# Mutating a nanobody against a PaaI family thioesterase

The target was a PaaI family thioesterase: MGIRILEATPDRVTCEWDVSDKHHQSYGIVHGGVHSGVVETIASLGAALAARPRRVVGLENSTSFIRAIRTGRLHAEALPITRGRTTQVWEASIRDEHEHLVALGRVRLLCLDAERPLG

The starting nanobody, numbered sequentially along its chain, was: QVQLQESGGGLVQAGGSLRLSCAASGRTSDVLQMGWFRQAPGKEREFVATILTFNDNTYYTDSVKGRFTISRDNAKNTVYLQMNSLKPDDTAVYYCAAAKNVRLDDLLPSDVAYWGQGTQVTVSS

Modelled complex:
Amino acid sequence: MGIRILEATPDRVTCEWDVSDKHHQSYGIVHGGVHSGVVETIASLGAALAARPRRVVGLENSTSFIRAIRTGRLHAEALPITRGRTTQVWEASIRDEHEHLVALGRVRLLCLDAERPLG
Amino acid sequence: QVQLQESGGGLVQAGGSLRLSCAASGRTSDVLQMGWFRQAPGKEREFVATILTFNDNTYYTDSVKGRFTISRDNAKNTVYLQMNSLKPDDTAVYYCAAAKNVRLDDLLPSDVAYWGQGTQVTVSS
């Protein structure tokens, strides 16, 4: 499933994608795993941009599925809640074409120091 | 522009291992996804494995799961494909690919912005 990154900065990441006949589940609505995947993706991208040149890894993704959706274009936005030296927390929202909230997620990420060993 | 240089192909017996490398150079900052495709004689180019450059999430085609591992060295802008338990059906030219947008679960040729020249992998029985 392809997502189109529209904006990517340390302060905001936005994307959109189309929900069509590409369902990973057979019950006719978009599976919550798709929403969690998009939330993690755009939060991770924002966090990585903010932590450059350090890498980031995800620690926790808590995504609430608010509205079932079958088809249409979805829009997602990730904004930072905190951008600490060691960890970041980003919040991402997914909305339909009518701006109804479809999902809301919070992602906690670990910023790795590429020049320092773990331990 | 981004240049991709593959290495590590060759001839190996069935059950053996090879490690492919793909070094990226140029304006790599907007590359969000990298991966490997392969093309056997008389067949279409098919997706093998992909990795997102900002969080290291990986995805694989079913026929290679458990045998192939994609990884990335951020400091070197290099992506690797470790190929274990190789089979004659894995014989193909392997192409490195880079994309400026993101796909979850796969990568499509139509989304690829930059291709490598390919490296031959031949698995003898």

Every structure and effect described here came from comparing computed predictions, and none was measured.

1. The first mutant was F54M, and its predicted binding was diminished relative to the starting design, our initial reference. F54, in the nanobody's CDR2 loop, lay against T41, S44 and L45 on a target helix. Methionine reached the same residues, but a flexible chain may have covered them less well than a flat ring. Elsewhere, binder R103 lost contact with target G2, and binder R72 came near the similarly charged target R55.

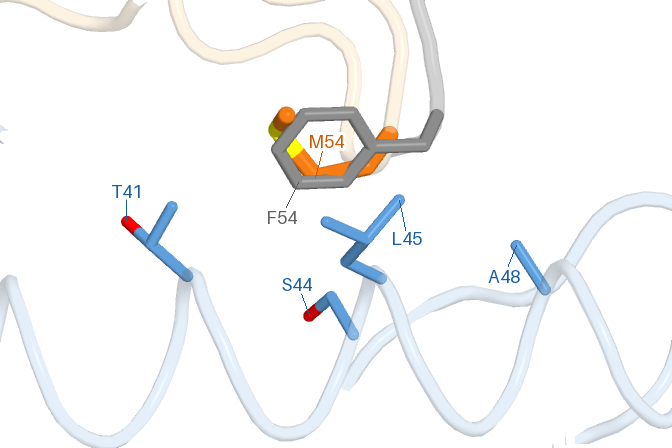
F54M beside target T41, S44, L45 and A48, with the old side chain in gray, the new one in orange and target residues in blue. Throughout, dashed lines are the polar contacts of just the one model drawn; the discussion ignores those that don't recur across predictions.

2. The N55L/D105S variant was expected to bind more weakly than the reference. In CDR2, leucine rested on target S44 as asparagine had. In CDR3, D105 had no stable partner, and its replacement only grazed target M1. Binder L104 gained contact with target I3, while framework residue N74 left target R55. These small changes did not clearly explain the decline.

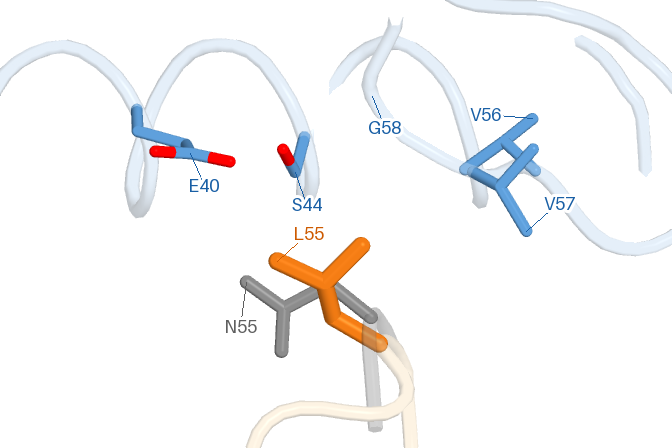
N55L with target E40, S44, V56, V57 and G58.

3. F54G/R103I was predicted to impair binding severely. The nanobody could no longer be placed on the target with confidence, so there were no new contacts to read. Glycine removed the ring that had covered the target helix, and isoleucine replaced a CDR3 arginine that had lain against target M1 and G2. Either mutation could have contributed.

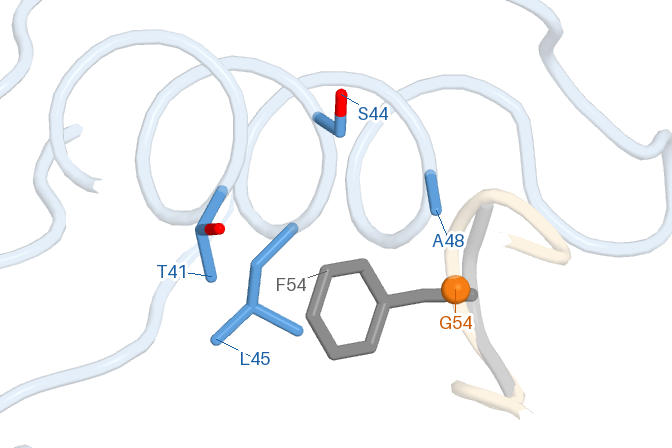
F54G, laid onto the reference pose, with target T41, S44, L45 and A48.

4. The predicted affinity conferred by F54L/N101L trailed that of the reference by a wide margin, and no reliable binding arrangement emerged. Leucine kept binder position 54 hydrophobic but changed its shape. In CDR3, N101 had touched target R4 and hydrogen-bonded to the backbone of target I5, a bond that a leucine side chain cannot make. The two effects could not be separated.

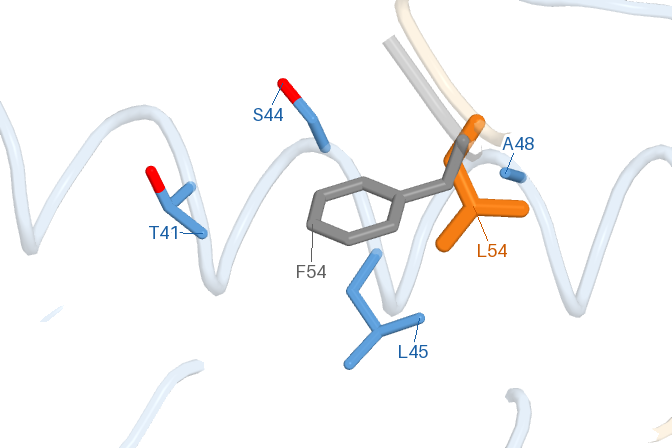
F54L next to target T41, S44, L45 and A48.

5. In mutant F54H, modelled binding was greatly diminished. This single mutation was enough to leave the nanobody's placement uncertain. Histidine is aromatic, but smaller and more polar than phenylalanine. Together with the methionine result, this suggested that the target patch at T41, S44 and L45 favored a side chain that was both broad and nonpolar.

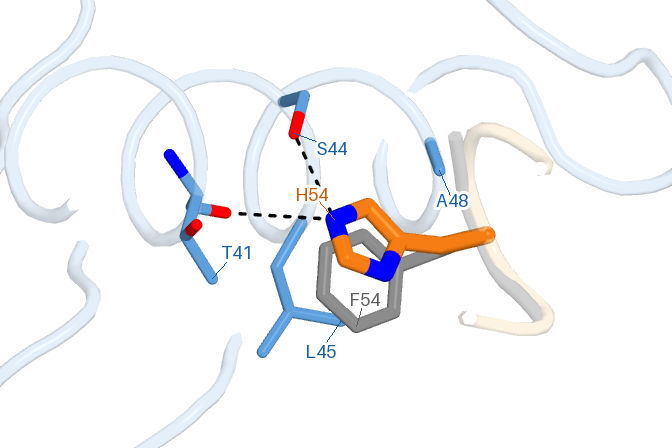
F54H alongside target T41, S44, L45 and A48.

6. The R103Y variant was predicted to show weaker binding than the reference. Arginine at this CDR3 position had contacted target M1 and G2, whereas tyrosine kept only G2. The rigid ring may have fitted less well along the start of the target strand.

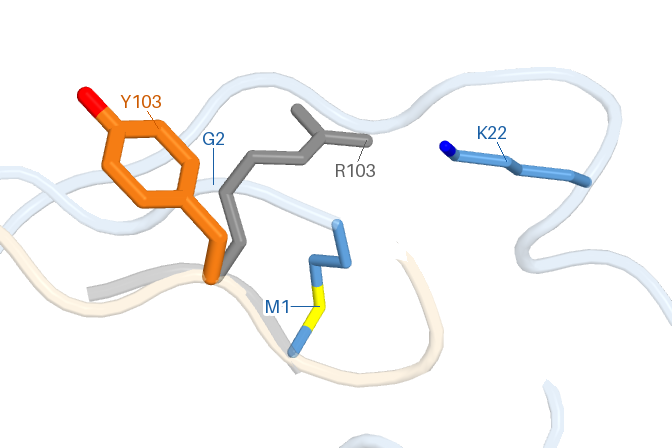
R103Y near target M1, G2 and K22.

7. L32F was predicted to improve binding, and it was carried forward as the new reference. In CDR1, leucine had touched only target L45. Phenylalanine kept that helix contact and also reached the target's strand residues I5 and A8, so the larger ring seemed to bridge a hydrophobic surface that leucine only partly covered. Other contacts adjusted too. Binder V102 moved its packing from target I3 to I5, binder L104 picked up I3, and binder S29 gained a backbone hydrogen bond to target R52. Framework N74 stopped leaning on target R55.

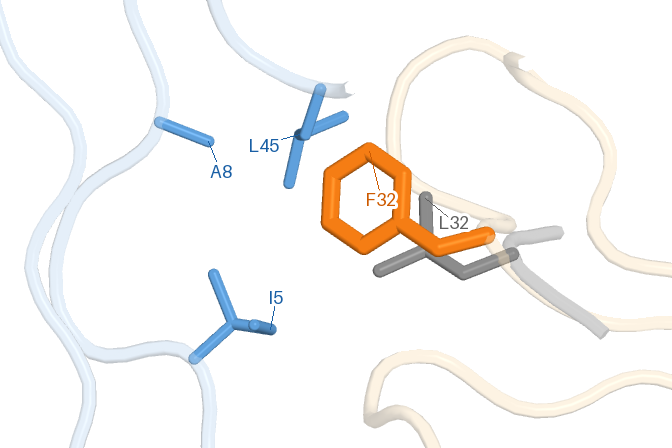
L32F with target I5, A8 and L45.

8. The computed affinity of D56E/L104R fell far below that of the reference. In CDR2, glutamate preserved the salt bridge from D56 to target R55 and added packing there. The change in CDR3 was more drastic. L104 had nestled against target M1 and I3, with a backbone-to-backbone hydrogen bond to M1. Arginine lost that bond and merely brushed target M1, G33, G37 and T41, and the nanobody shifted on the target. A charge in this largely nonpolar site was the likelier cause, though it was not tested alone.

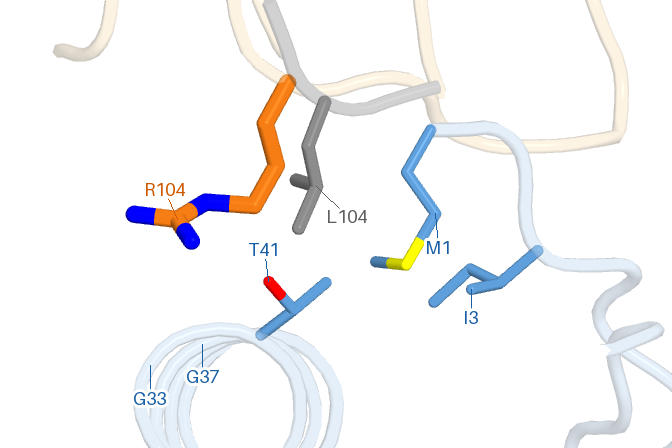
L104R among target M1, I3, G33, G37 and T41.

9. For mutant F54I/D56I, predicted binding was sharply diminished. Binder I54 still met target S44 and L45, but exchanged T41 for A48, farther along the helix. Binder I56 gave up the salt bridge to target R55 and settled against S44. Hydrogen bonds from binder S29 to target R52 and from binder N74 to the backbone of target P53 also disappeared. The new packing apparently did not make up for the missing ring and polar contacts.

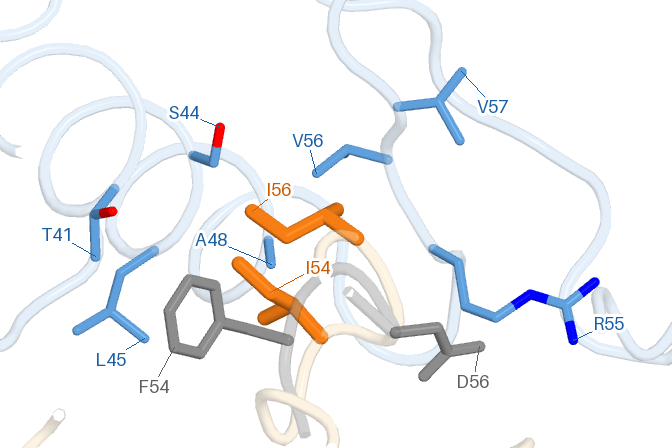
F54I/D56I with target T41, S44, L45, A48 and R55.

10. The F54Q/L104H variant was expected to bind much more weakly than the reference, and it gave no trustworthy model of the complex. Both mutations put more polar groups where hydrophobic ones had met the target, F54 on the helix and L104 at target M1 and I3. Burying polar groups is costly without hydrogen-bonding partners, which may have been the problem at either site.

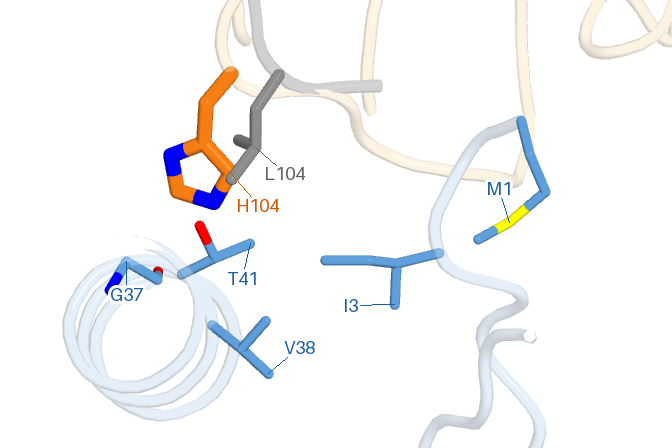
L104H beside target M1, I3, G37, V38 and T41.

11. F32G was expected to impair binding a great deal, and the nanobody's position on the target became unclear. Glycine left no side chain to span target I5, A8 and L45. Phenylalanine had outperformed leucine here, so the simplest reading was that this CDR1 position needed hydrophobic bulk, although glycine could also have loosened the loop.

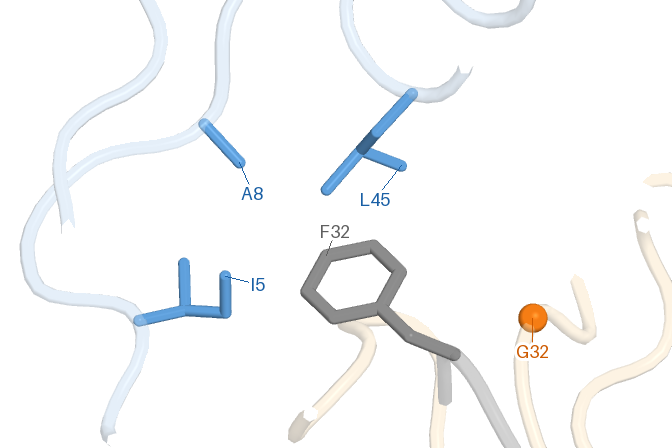
F32G next to target I5, A8 and L45.

12. The modelled affinity conferred by D56E/N101Y/V102F lagged far behind that of the reference. The complex was too uncertain to assign contacts. In the reference, binder N101 had hydrogen-bonded to the backbone of target I5, while binder V102 paired its backbone with target I3 and rested on I5. Adjacent aromatic rings might have crowded this close approach to the strand. D56E, which lengthened the salt-bridge partner of target R55, could not be ruled out either.

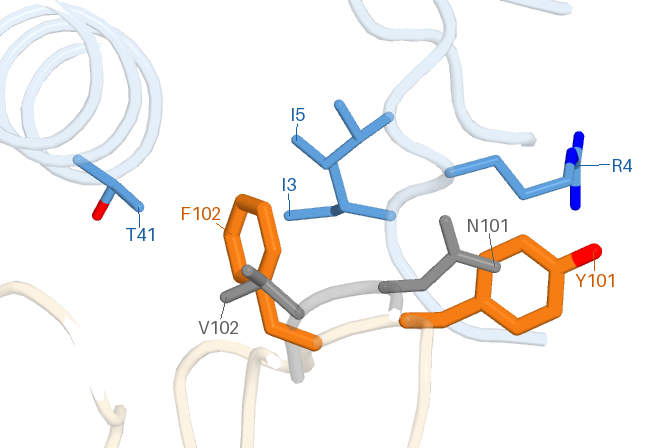
N101Y and V102F with target I3, R4, I5 and T41.

13. In mutant R103S, predicted binding was roughly preserved, and the reference stayed unchanged. Arginine had lain along target M1 and G2, but with its positive charge near target K22. Serine traded that packing for a hydrogen bond to the M1 backbone, and binder D56 gained packing against target R55. The new contacts and relief from charge repulsion may have balanced what was lost.

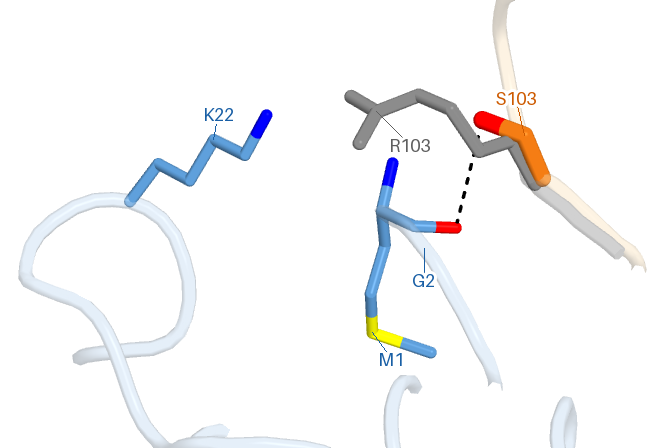
R103S near target M1, G2 and K22.

14. The R103K variant was predicted to bind less strongly than the reference. Lysine kept both the positive charge and the contacts with target M1 and G2, while over in CDR1, S29 lost its backbone hydrogen bond to target R52. The local contacts did not readily explain why this conservative mutation fared worse than arginine.

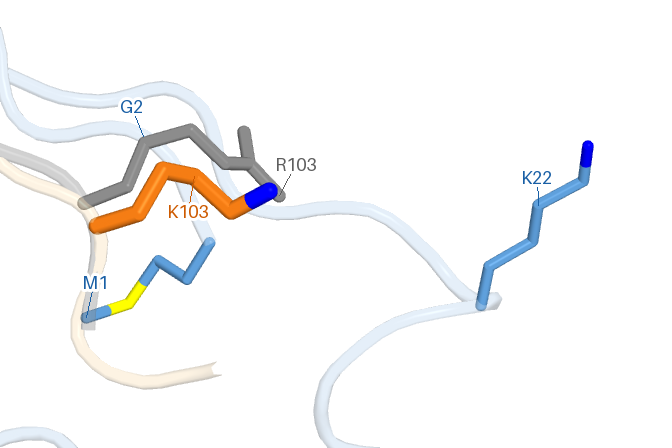
R103K alongside target M1, G2 and K22.

15. S29L/L104F was predicted to improve binding, and both mutations joined L32F in the reference. Binder F104 retained the backbone hydrogen bond to target M1 and the packing against M1 and I3, and extended to V38 and T41 on the target helix. Binder V102 also regained side-chain contact with target I3. In CDR1, L29 lost serine's backbone hydrogen bond to target R52 and only skimmed that residue. Another ring bridging strand and helix was the more plausible source of the gain, but neither mutation was tried separately.

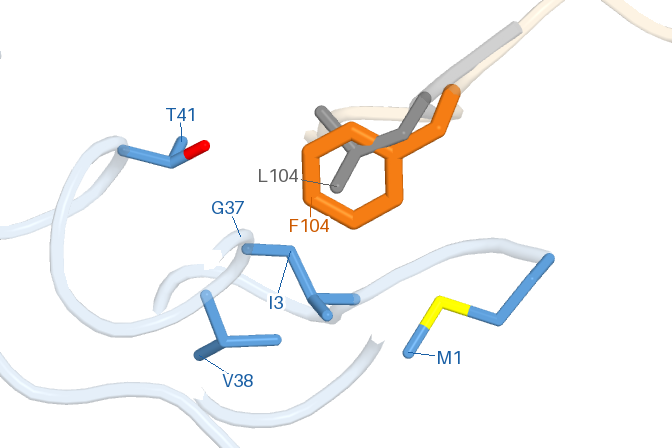
L104F among target M1, I3, G37, V38 and T41.

16. The affinity predicted for L29K/V102L/R103F fell far short of the reference's. Binder K29 made no lasting contact, perhaps because target R52 shared its charge. Binder L102 kept its backbone bond to target I3 but packed only against I5, and binder F103 touched target G2 without M1, as tyrosine had in step 6. Despite some new packing elsewhere, the hydrogen bonds from binder N101 to target I5 and from binder F104 to target M1 were lost. The combination seemed to have loosened CDR3's alignment with the strand.

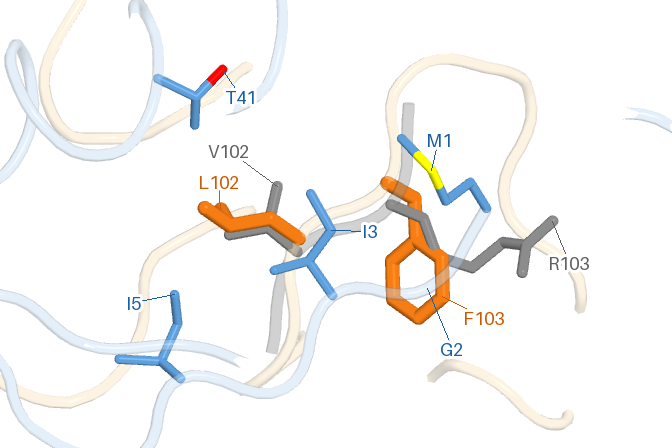
V102L and R103F with target M1, G2, I3, I5 and T41.

17. In mutant V102I/D105G/P109T, predicted binding was enhanced, and all three CDR3 mutations were kept. Like valine, binder I102 paired its backbone with target I3 and sat against I3 and I5. Binder positions 105 and 109 had no consistent target contact before or after, so the contacts did not explain the gain. Isoleucine may have filled the space better while keeping valine's strand-friendly beta branching, or the other mutations may have helped the loop's shape.

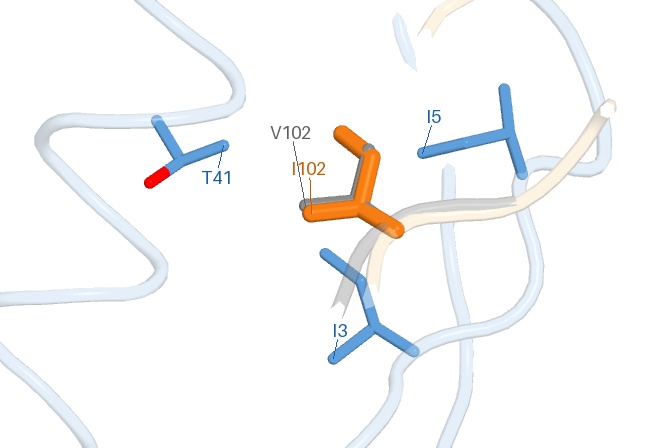
V102I beside target I3, I5 and T41.

The best design overall carried S29L/L32F/V102I/L104F/D105G/P109T. It was predicted to bind far better than the starting nanobody, with a confidently modelled interface. Its sequence was: QVQLQESGGGLVQAGGSLRLSCAASGRTLDVFQMGWFRQAPGKEREFVATILTFNDNTYYTDSVKGRFTISRDNAKNTVYLQMNSLKPDDTAVYYCAAAKNIRFGDLLTSDVAYWGQGTQVTVSS

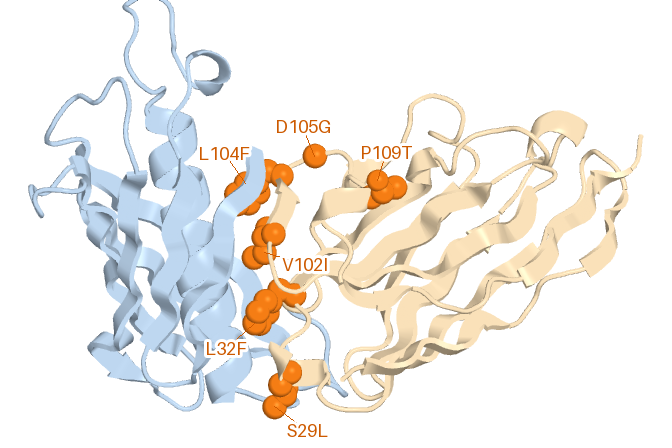
The final complex, with the target in pale blue, the nanobody in pale orange and side chains that differ from the start as orange spheres.

Taken together, the predictions favored a binder that paired with the target's first strand and covered the neighboring helix with aromatic rings. Binder F32 bridged target I5, A8 and L45, binder F54 lay across target T41, S44 and L45, and binder F104 linked target M1 and I3 to T41. Phenylalanine appeared in the best variants at each of these positions, and every variant that replaced F54 lost ground.

Along the strand, the predictions favored keeping CDR3's hydrogen bonds to the target backbone. That meant asparagine at binder position 101 to reach target I5, a beta-branched hydrophobic residue at 102 to pair with target I3, and the backbone of 104 held against target M1. At the edge of the final interface, binder L29 rested on target R52, while framework N74 bonded to the backbone of target P53 and touched R55. Binder D56 and R103 remained in the sequence but were not among the final contacts. Position 103 tolerated serine, though tyrosine and lysine did worse.

The predictions argued most directly against stripping the side chain from binder position 32 or putting a smaller, polar ring at 54. With less certainty, because the evidence came from combined mutations, they also disfavored charged or polar residues at 104, leucine or tyrosine at 101, and leucine or phenylalanine at 102. Extra bulk seemed to help where it reached more of the target's hydrophobic surface and left the strand pairing intact.